# Notebook: nanobody substitutions against a four helix bundle protein

The target is the four helix bundle protein from Candidatus Firestonebacteria bacterium RIFOXYC2_FULL_39_67; the sequence used may be one domain of it.

Target sequence: MKAERFEDLNIYKEARVLAKDIYEISRLPGFEKDFYLVGQIRRSAVSIMSNIAEGFERKGDKEFSQFLFIAKGSCGELRAQMDIIMDQGYVKDAPYKSIRNKSEKLNSMISNLIKYLRVK

Starting nanobody, numbered sequentially from its first residue: QVQLQESGGGLVQPGGSLRLSCAASGSSRPFDVMGWYRQDPGKGRELVALILFGDFTMYAGSVKGRFTISRDNAKNTVYLEMSSLKPEDTAVYYCNAANLYGSDDLPIFWGQGTQVTVSS

Computed backbone of the complex, before any changes:
């Protein structure tokens, strides 16, 4: 009998890739010294992963939906922070667009899963 | 276009088993999610089980350990193996399917339902 694990969720896998990207760019010269913003965006990235995992572990469809809402909010927060990071010149256009696109895709996946779970 | 057809419902004694099937036609690719919902008269539908692309499954707490959802992507078919059935499981069971990526609108395709009656 196979046990279900949050690591197998596509939204979790996507969140994990996004977090790796955030940690990579936050070590770039210039950006790395902006300790507040580095801390903020790392927290946002970790929050997406953590809330997906926590929602999964609680096993109720309403609780999963609630934690998915929190994860979705963290995706939005991360996108806004990426705009600040770009405006400060901390990252180049290609990494900025790549990370923003991953966050938007992840947000869409989470949003649609929430909508599906809330069908009456 | 997309049509979903449930089968396998019926009358069963408490403790019994049933296997529901739902075949989807009119789609050129497997759905991102397929699921089973059930409905008592005059109430909204409630999630019983879902299965995502990549075989991740989730169950309502009331059926966990007793029901198993699976899918055959080649046949575009989802199954619900129900065991240890209780009178509380009596309902019309609906299958559905959706694609989670892309549009902000989430079109969900529904079957017509199949009655499951568990009576002592």
């Amino acid at each position: 009998m196979k046990a279900e694990r949050f690591e197998d969720l596509n939204i979790y896998k996507e969140a994990r890739v996004l977090a790796k990207d955030i940690y990579e760019i936050s070590r770039l010269p210039g950006f790395e010294k902006d300790f507040y913003l580095v801390g903020q965006i790392r927290r946002s990235a970790v929050s997406i992963m953590s809330n997906i995992a926590e929602g999964f572990e609680r096993k109720g469809d309403k609780e999963f939906s609630q934690f998915l809402f929190i994860a979705k909010g963290s995706c939005g927060e991360l996108r806004a922070q990426m705009d600040i990071i770009m405006d400060q010149g901390y990252v180049k256009d290609a990494p900025y667009k790549s990370i923003r696109n991953k966050s938007e895709k992840l947000n869409s996946m989470i949003s649609n899963l929430i909508k599906y779970l809330r069908v009456k | 276009q997309v049509q979903l057809q449930e089968s396998g419902g019926g009358l069963v004694q408490p403790g019994g088993s049933l296997r529901l099937s739902c075949a989807a036609s009119g789609s050129s690719r497997p759905f991102d999610v397929m699921g089973w919902y059930r409905q008592d008269p005059g109430k909204g539908r409630e999630l019983v089980a879902l299965i995502l692309f990549g075989d991740f499954t989730m169950y309502a707490g009331s059926v966990k350990g007793r029901f198993t959802i699976s899918r055959d992507n080649a046949k575009n078919t989802v199954y619900l193996e129900m065991s240890s059935l209780k009178p509380e499981d009596t309902a019309v069971y609906y299958c559905n399917a959706a694609n989670l990526y892309g549009s902000d609108d989430l079109p969900i395709f529904w079957g017509q339902g199949t009655q499951v009656t568990v009576s002592s």

Every verdict on binding here comes from a computed estimate of the interface, and the structures are modelled too; nothing was measured.

## 1. L52P, L100Y, D104G

The first mutant changed one CDR2 residue and two in CDR3. L52 lightly contacted the target's L9 and L113. L100 nestled against N112 and L113, with a backbone hydrogen bond to N112. D104 made a backbone hydrogen bond to the target's K115.

The triple variant showed far poorer predicted binding, and the starting design stayed the best design so far. The model could not place the mutant reliably, so there were no new contacts to read. Tyrosine is bulkier and more polar than leucine, which may have suited the L113 area badly, but the three substitutions cannot be separated.

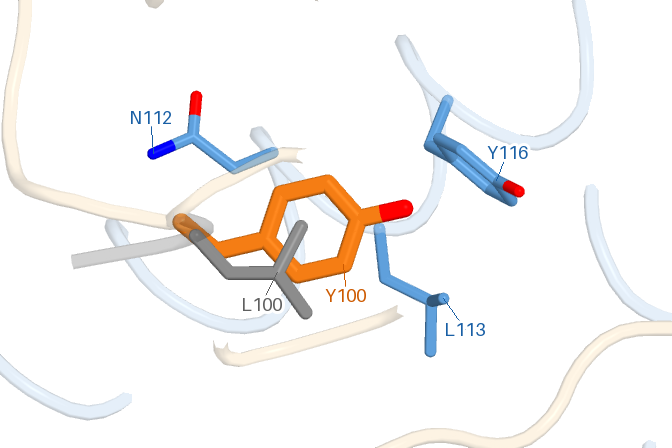
L100Y, laid onto the earlier design's pose, with the old side chain in gray, the new one in orange and the target's N112, L113 and Y116 in blue. The close-ups each come from a single predicted structure, whose polar contacts are dashed; the text follows the consensus of the predictions, so the two can differ.

## 2. L52N, Y59F

Both substitutions fell in CDR2. L52 again offered only its light contact with the target's L9 and L113, while Y59 had no lasting contact with the target.

Here is the call for L52N with Y59F: predicted binding was down. The mutant was dropped. Its pose was too uncertain to show what replaced the old contacts. One plausible reason is that asparagine put a polar group where leucine had faced two nonpolar target residues, though Y59F came along with it.

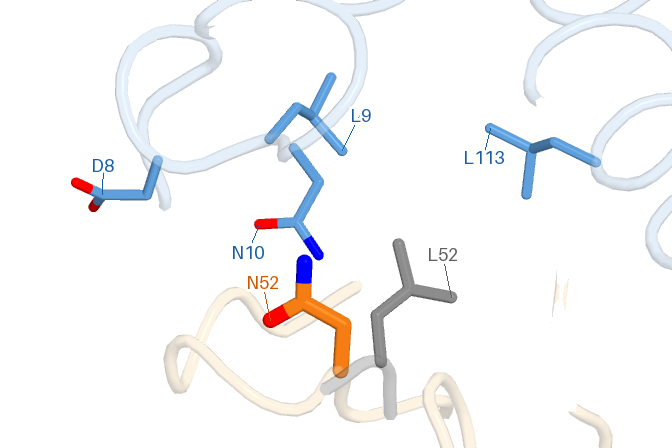
L52N beside the target's D8, L9, N10 and L113.

## 3. T57N, Y59E

T57, in CDR2, held the target's E4 with two hydrogen bonds, one from its backbone and one from its side chain. Y59 still had no steady partner.

Taken alone, this variant was predicted to bind about as tightly as the best design so far, which was kept unchanged. N57 lost both hydrogen bonds and only grazed E4 and K59. E59 came lightly against the target's K59, and the binder's M58 settled against K59 as well. The opposite charges of E59 and K59 may have helped offset the loss at E4.

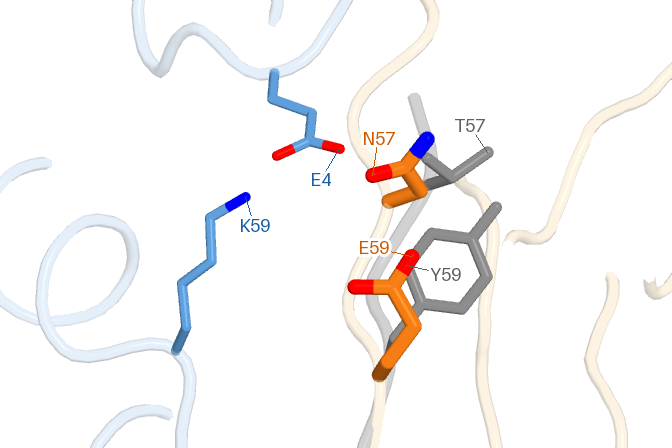
T57N and Y59E beside the target's E4 and K59.

## 4. L100N

This mutant tested one CDR3 position by itself. L100 lay against the target's N112 and L113 and made a backbone hydrogen bond to N112.

Judged against the best design so far, L100N was predicted to confer diminished binding, and it was not kept. The model gave no dependable pose. Asparagine is close to leucine in size but polar, so the likely cost was the loss of a nonpolar side chain next to L113.

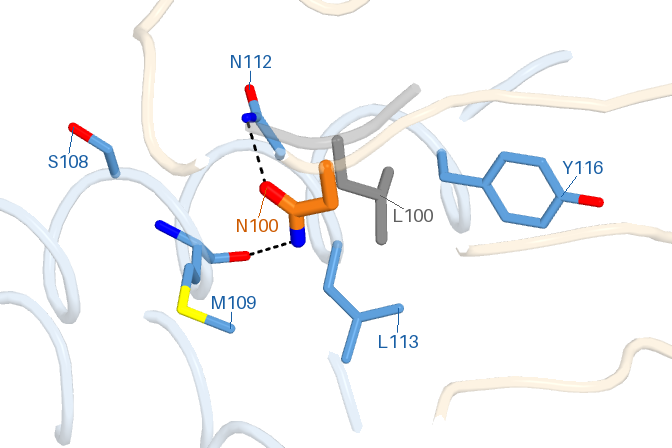
L100N beside the target's S108, M109, N112, L113 and Y116.

## 5. D55E, L100A

D55, in CDR2, just reached the target's E4. L100 kept the contacts with N112 and L113 described above. The first substitution lengthened an acidic side chain; the second cut a nonpolar one short.

The D55E, L100A variant showed far poorer predicted binding and was set aside. Again the model found no reliable placement. Alanine is nonpolar but small, so it may have left the space beside L113 poorly filled. A longer acid near E4 could also have hurt, and the pair does not tell which mattered more.

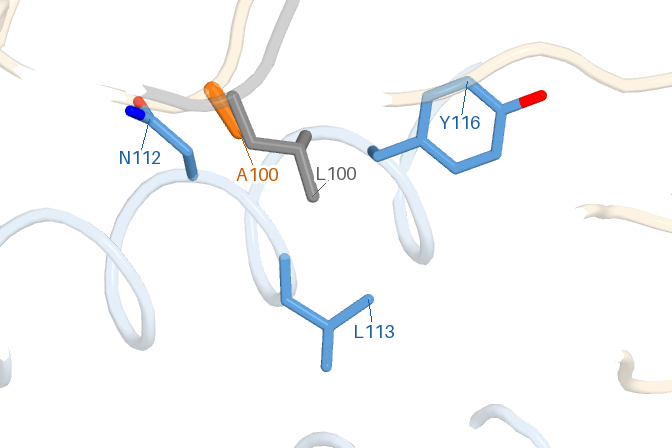
L100A beside the target's N112, L113 and Y116.

## 6. Y101W

Y101, in CDR3, rested against the target's M109. The substitution exchanged one aromatic side chain for a larger one.

Here is the call for Y101W: predicted binding was up. W101 was carried forward. It reached N10 and I11 as well as M109, which fits its larger aromatic surface. Elsewhere, the binder's L47 met the target's D61, and D105 formed a salt bridge with K115. In exchange, D104 lost its backbone hydrogen bond to K115, and L106 lost its packing against K115 and Y116.

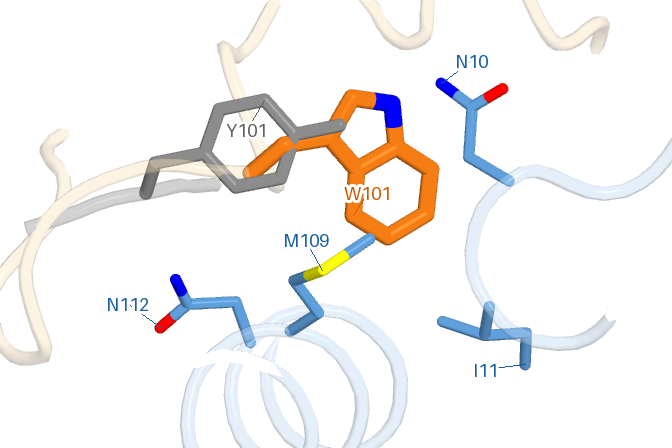
Y101W beside the target's N10, I11, M109 and N112.

## 7. L100Q

With W101 in place, L100 still sat against the target's N112 and L113 and kept its backbone hydrogen bond to N112. This mutant changed it to glutamine.

Taken alone, the L100Q variant was predicted to bind the target far less tightly than the best design so far, so L100 stayed. The pose was not trustworthy. As with L100N, a polar side chain had replaced a nonpolar one beside L113, and that is the simplest explanation.

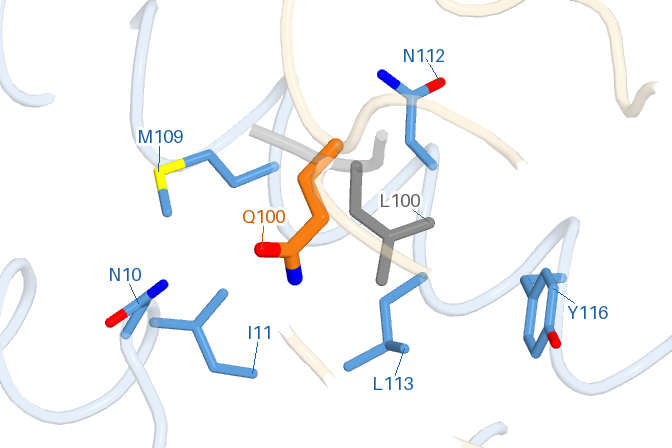
L100Q beside the target's N10, I11, M109, N112, L113 and Y116.

## 8. F56P, G102P, D104P

Three prolines went in together. The binder's F56, in CDR2, lay against L9, F64 and the target's own F56. In CDR3, G102 lightly met S108 and N112, and D104 lightly met N112.

Judged against the best design so far, the three substitutions were predicted to confer improved binding, and all were carried forward. P56 now sat against D8 and L9, P104 against S108, and P102 only skimmed S108. M58 gained the target's F56 and K59 but lost D61; L100 gained a backbone-to-backbone hydrogen bond with M109. R45 lost K120, and W101 lost N10. Replacing the charged D104 with a nonpolar residue may have allowed the closer fit to S108, but no single proline can be credited.

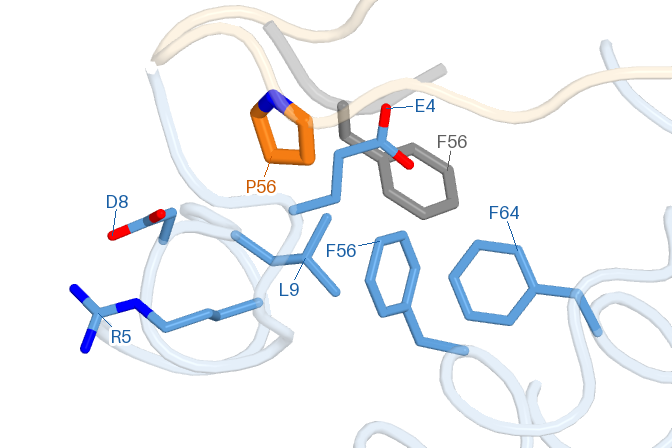
F56P beside the target's E4, R5, D8, L9, F56 and F64.

## 9. D55G, T57A

Both substitutions trimmed CDR2 side chains. D55 made slight contact with the target's K2, and T57 hydrogen-bonded to E4 through its side chain.

The D55G, T57A variant showed better predicted binding, and both changes were carried forward. A57 made a backbone hydrogen bond to E4, so that partner was kept without the threonine side chain. G55 brushed D8. Removing a negative charge from a region near the target's acidic E4 and D8 may have helped, though the two substitutions were never tested apart.

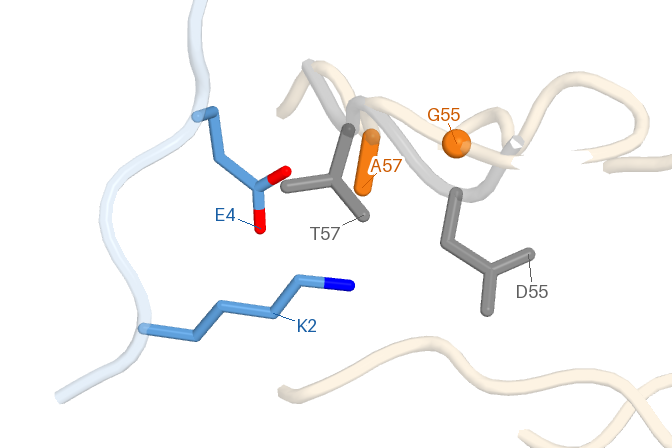
T57A and D55G beside the target's K2 and E4.

## 10. N99D, L106F

Both positions are in CDR3. N99 touched the target's N112 only lightly. L106 lay against N112 and made backbone hydrogen bonds to N112 and K115.

Here is the call for N99D with L106F: predicted binding was far down. The best design so far stood. D99 had no steady contact. F106 spread over N112, K115 and Y116 but lost both backbone hydrogen bonds. Those from A57 to E4 and from L100 to M109 went too, as did P104's contact with S108. Phenylalanine's greater bulk may have shifted the loop, although N99D could have contributed.

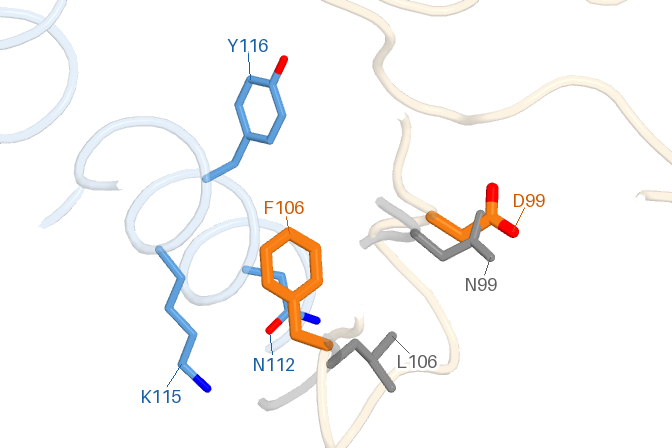
L106F and N99D beside the target's N112, K115 and Y116.

## 11. P56K, L100S

P56 now lay against the target's E4, D8, L9 and F56. L100 sat among M109, N112 and L113, with backbone hydrogen bonds to M109 and N112. Lysine and serine replaced them.

Taken alone, this variant was predicted to bind far less tightly than the best design so far, and neither change was kept. No dependable pose emerged. Serine is small and polar, a poor substitute for leucine beside M109 and L113. Lysine's charge might have been expected to suit E4 and D8, but any such gain did not rescue the pair.

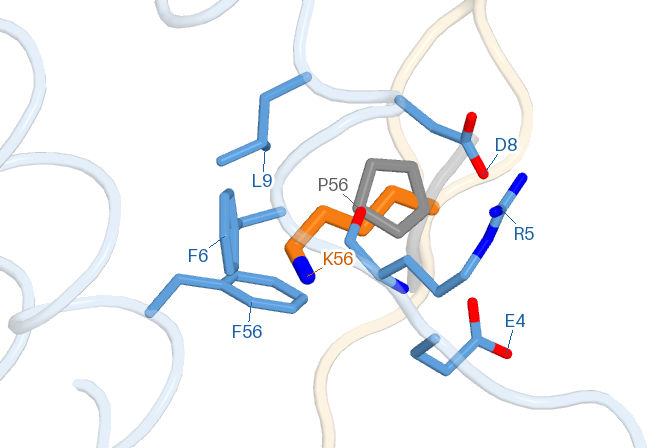
P56K, laid onto the earlier design's pose, beside the target's E4, R5, F6, D8, L9 and F56.

## 12. P56F

This mutant put the starting residue back at position 56 and changed nothing else. P56 had lain against the target's E4, D8, L9 and F56.

Judged against the best design so far, P56F was predicted to confer strongly diminished binding, so P56 remained. The binder's F56 kept L9 and the target's F56 but gave up E4 and D8. A57 lost its backbone hydrogen bond to E4, and M58 traded the target's F56 for D61. The larger phenylalanine probably fitted less closely beside E4 and D8.

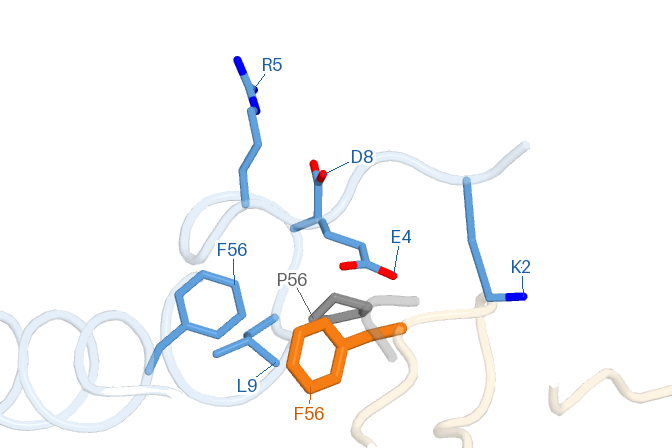
P56F beside the target's K2, E4, R5, D8, L9 and F56.

## 13. L100M, S103I

L100 kept its place among M109, N112 and L113. S103, also in CDR3, made a backbone hydrogen bond to the target's N112. Both substitutions introduced larger or longer nonpolar side chains.

The L100M, S103I variant showed far poorer predicted binding and was rejected. Yet M100 and I103 preserved every listed contact of the residues they replaced. Y59 gained packing against E4, while A57 lost its backbone hydrogen bond there. These changes do not explain so large a drop.

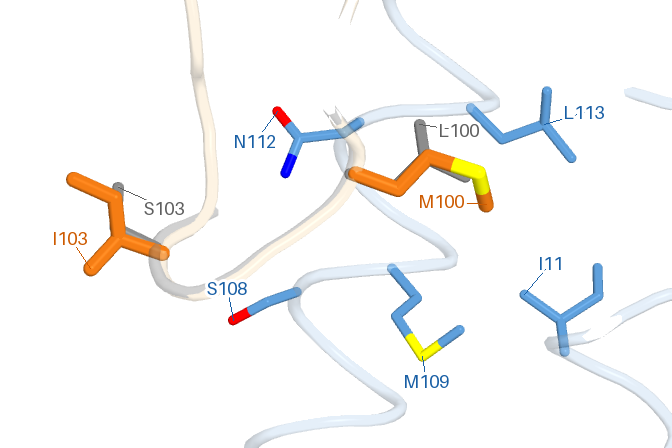
L100M and S103I beside the target's I11, S108, M109, N112 and L113.

## 14. V33I, A57T, W101Y

V33, in CDR1, lay against the target's Y116. A57 held E4 through its backbone, and W101 sat against K105 and M109. Two of the three substitutions restored starting residues.

Here is the call for V33I, A57T and W101Y: predicted binding was down, and none was adopted. I33 still met Y116, Y101 still met K105 and M109, and T57 reached E4 through its side chain. G35 lost its backbone hydrogen bond to Y116. The smaller aromatic surface of Y101 may have contributed, but the three changes cannot be untangled.

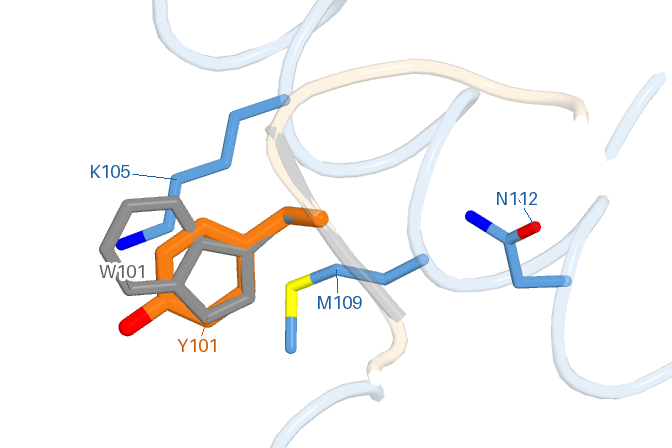
W101Y beside the target's K105, M109 and N112.

## 15. M58H, N96K, D105L

M58, in CDR2, lay against the target's F56 and F64. In CDR3, N96 packed against Y116 and hydrogen-bonded to it, and D105 formed a salt bridge with K115.

Taken alone, this variant was predicted to bind less tightly than the best design so far, which was retained. H58 kept only F64. K96 gained hydrogen bonds to Y116 and R118, and L52, A57 and A98 found added packing. I108 lost Y116, however, and W110 lost V119. Uncharged L105 could not keep the salt bridge, a likely part of the loss.

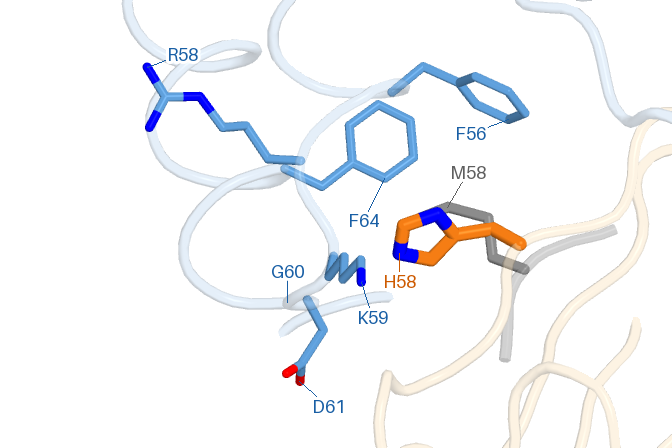
M58H beside the target's F56, R58, K59, G60, D61 and F64.

## 16. P56S, D105E

P56 lay against E4, D8, L9 and the target's F56, and D105 held K115 in a salt bridge. Serine replaced the first; the second became a longer acid.

Judged against the best design so far, the pair was predicted to confer far weaker binding, and it was not kept. S56 hydrogen-bonded to the backbone of D8 and L9 but packed only against L9. E105 had no steady contact, despite keeping its negative charge. The hydrogen bonds from A57 to E4 and from L100 to M109 were also lost. Glutamate's extra length may have spoiled the pairing with K115, but P56S changed too.

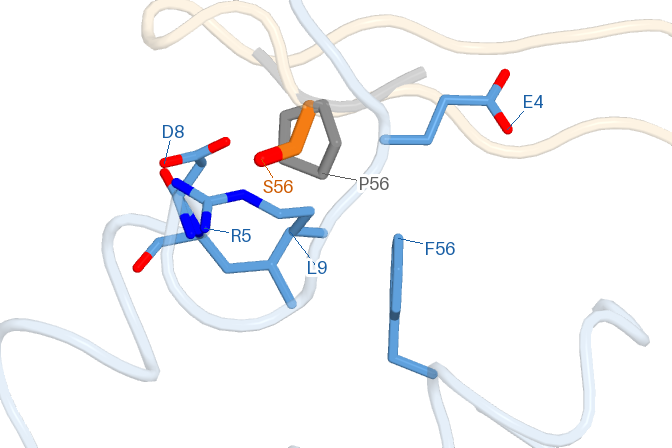
P56S beside the target's E4, R5, D8, L9 and F56.

## The overall best and what this target wants

The overall best was the D55G, T57A mutant, which also carried Y101W, F56P, G102P and D104P. It was predicted to bind far better than the start.

Final nanobody sequence: QVQLQESGGGLVQPGGSLRLSCAASGSSRPFDVMGWYRQDPGKGRELVALILFGGPAMYAGSVKGRFTISRDNAKNTVYLEMSSLKPEDTAVYYCNAANLWPSPDLPIFWGQGTQVTVSS

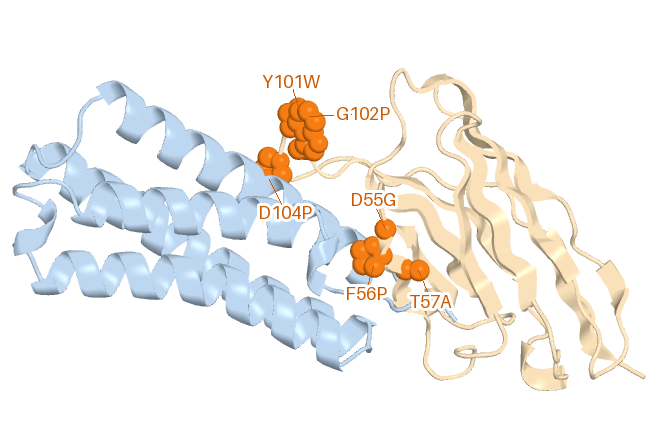
The whole final complex, with the target in pale blue, the binder in pale orange and the side chains that differ from the start as orange spheres.

The predictions favor a binder that uses CDR3 to cover the target's last helix, around M109, N112, L113, K115 and Y116, while CDR2 holds the stretch from E4 to L9.

Position 100 wants leucine. Asparagine and glutamine each lost by themselves; tyrosine, alanine, serine and methionine lost only in company, so the case against them is weaker. Position 101 favors a large aromatic residue, with tryptophan ahead of tyrosine when tested alone.

At position 105, aspartate suits K115. Leucine and glutamate both lost the salt bridge, though each came with other changes. Leucine at 106 is worth keeping for its backbone hydrogen bonds, with the same caution. V33 and N96 both meet Y116, and no replacement tried there was in a winning mutant.

In CDR2, position 56 favors compact, nonpolar proline in the final setting, where phenylalanine alone was strongly unfavorable. Glycine at 55 and alanine at 57 are favored as a pair, with A57 using its backbone to hold E4.

The main things to avoid are polar side chains at 100 and bulk at 56. Keeping the visible contacts is also no guarantee: L100M with S103I did so at both changed positions and still fell far behind.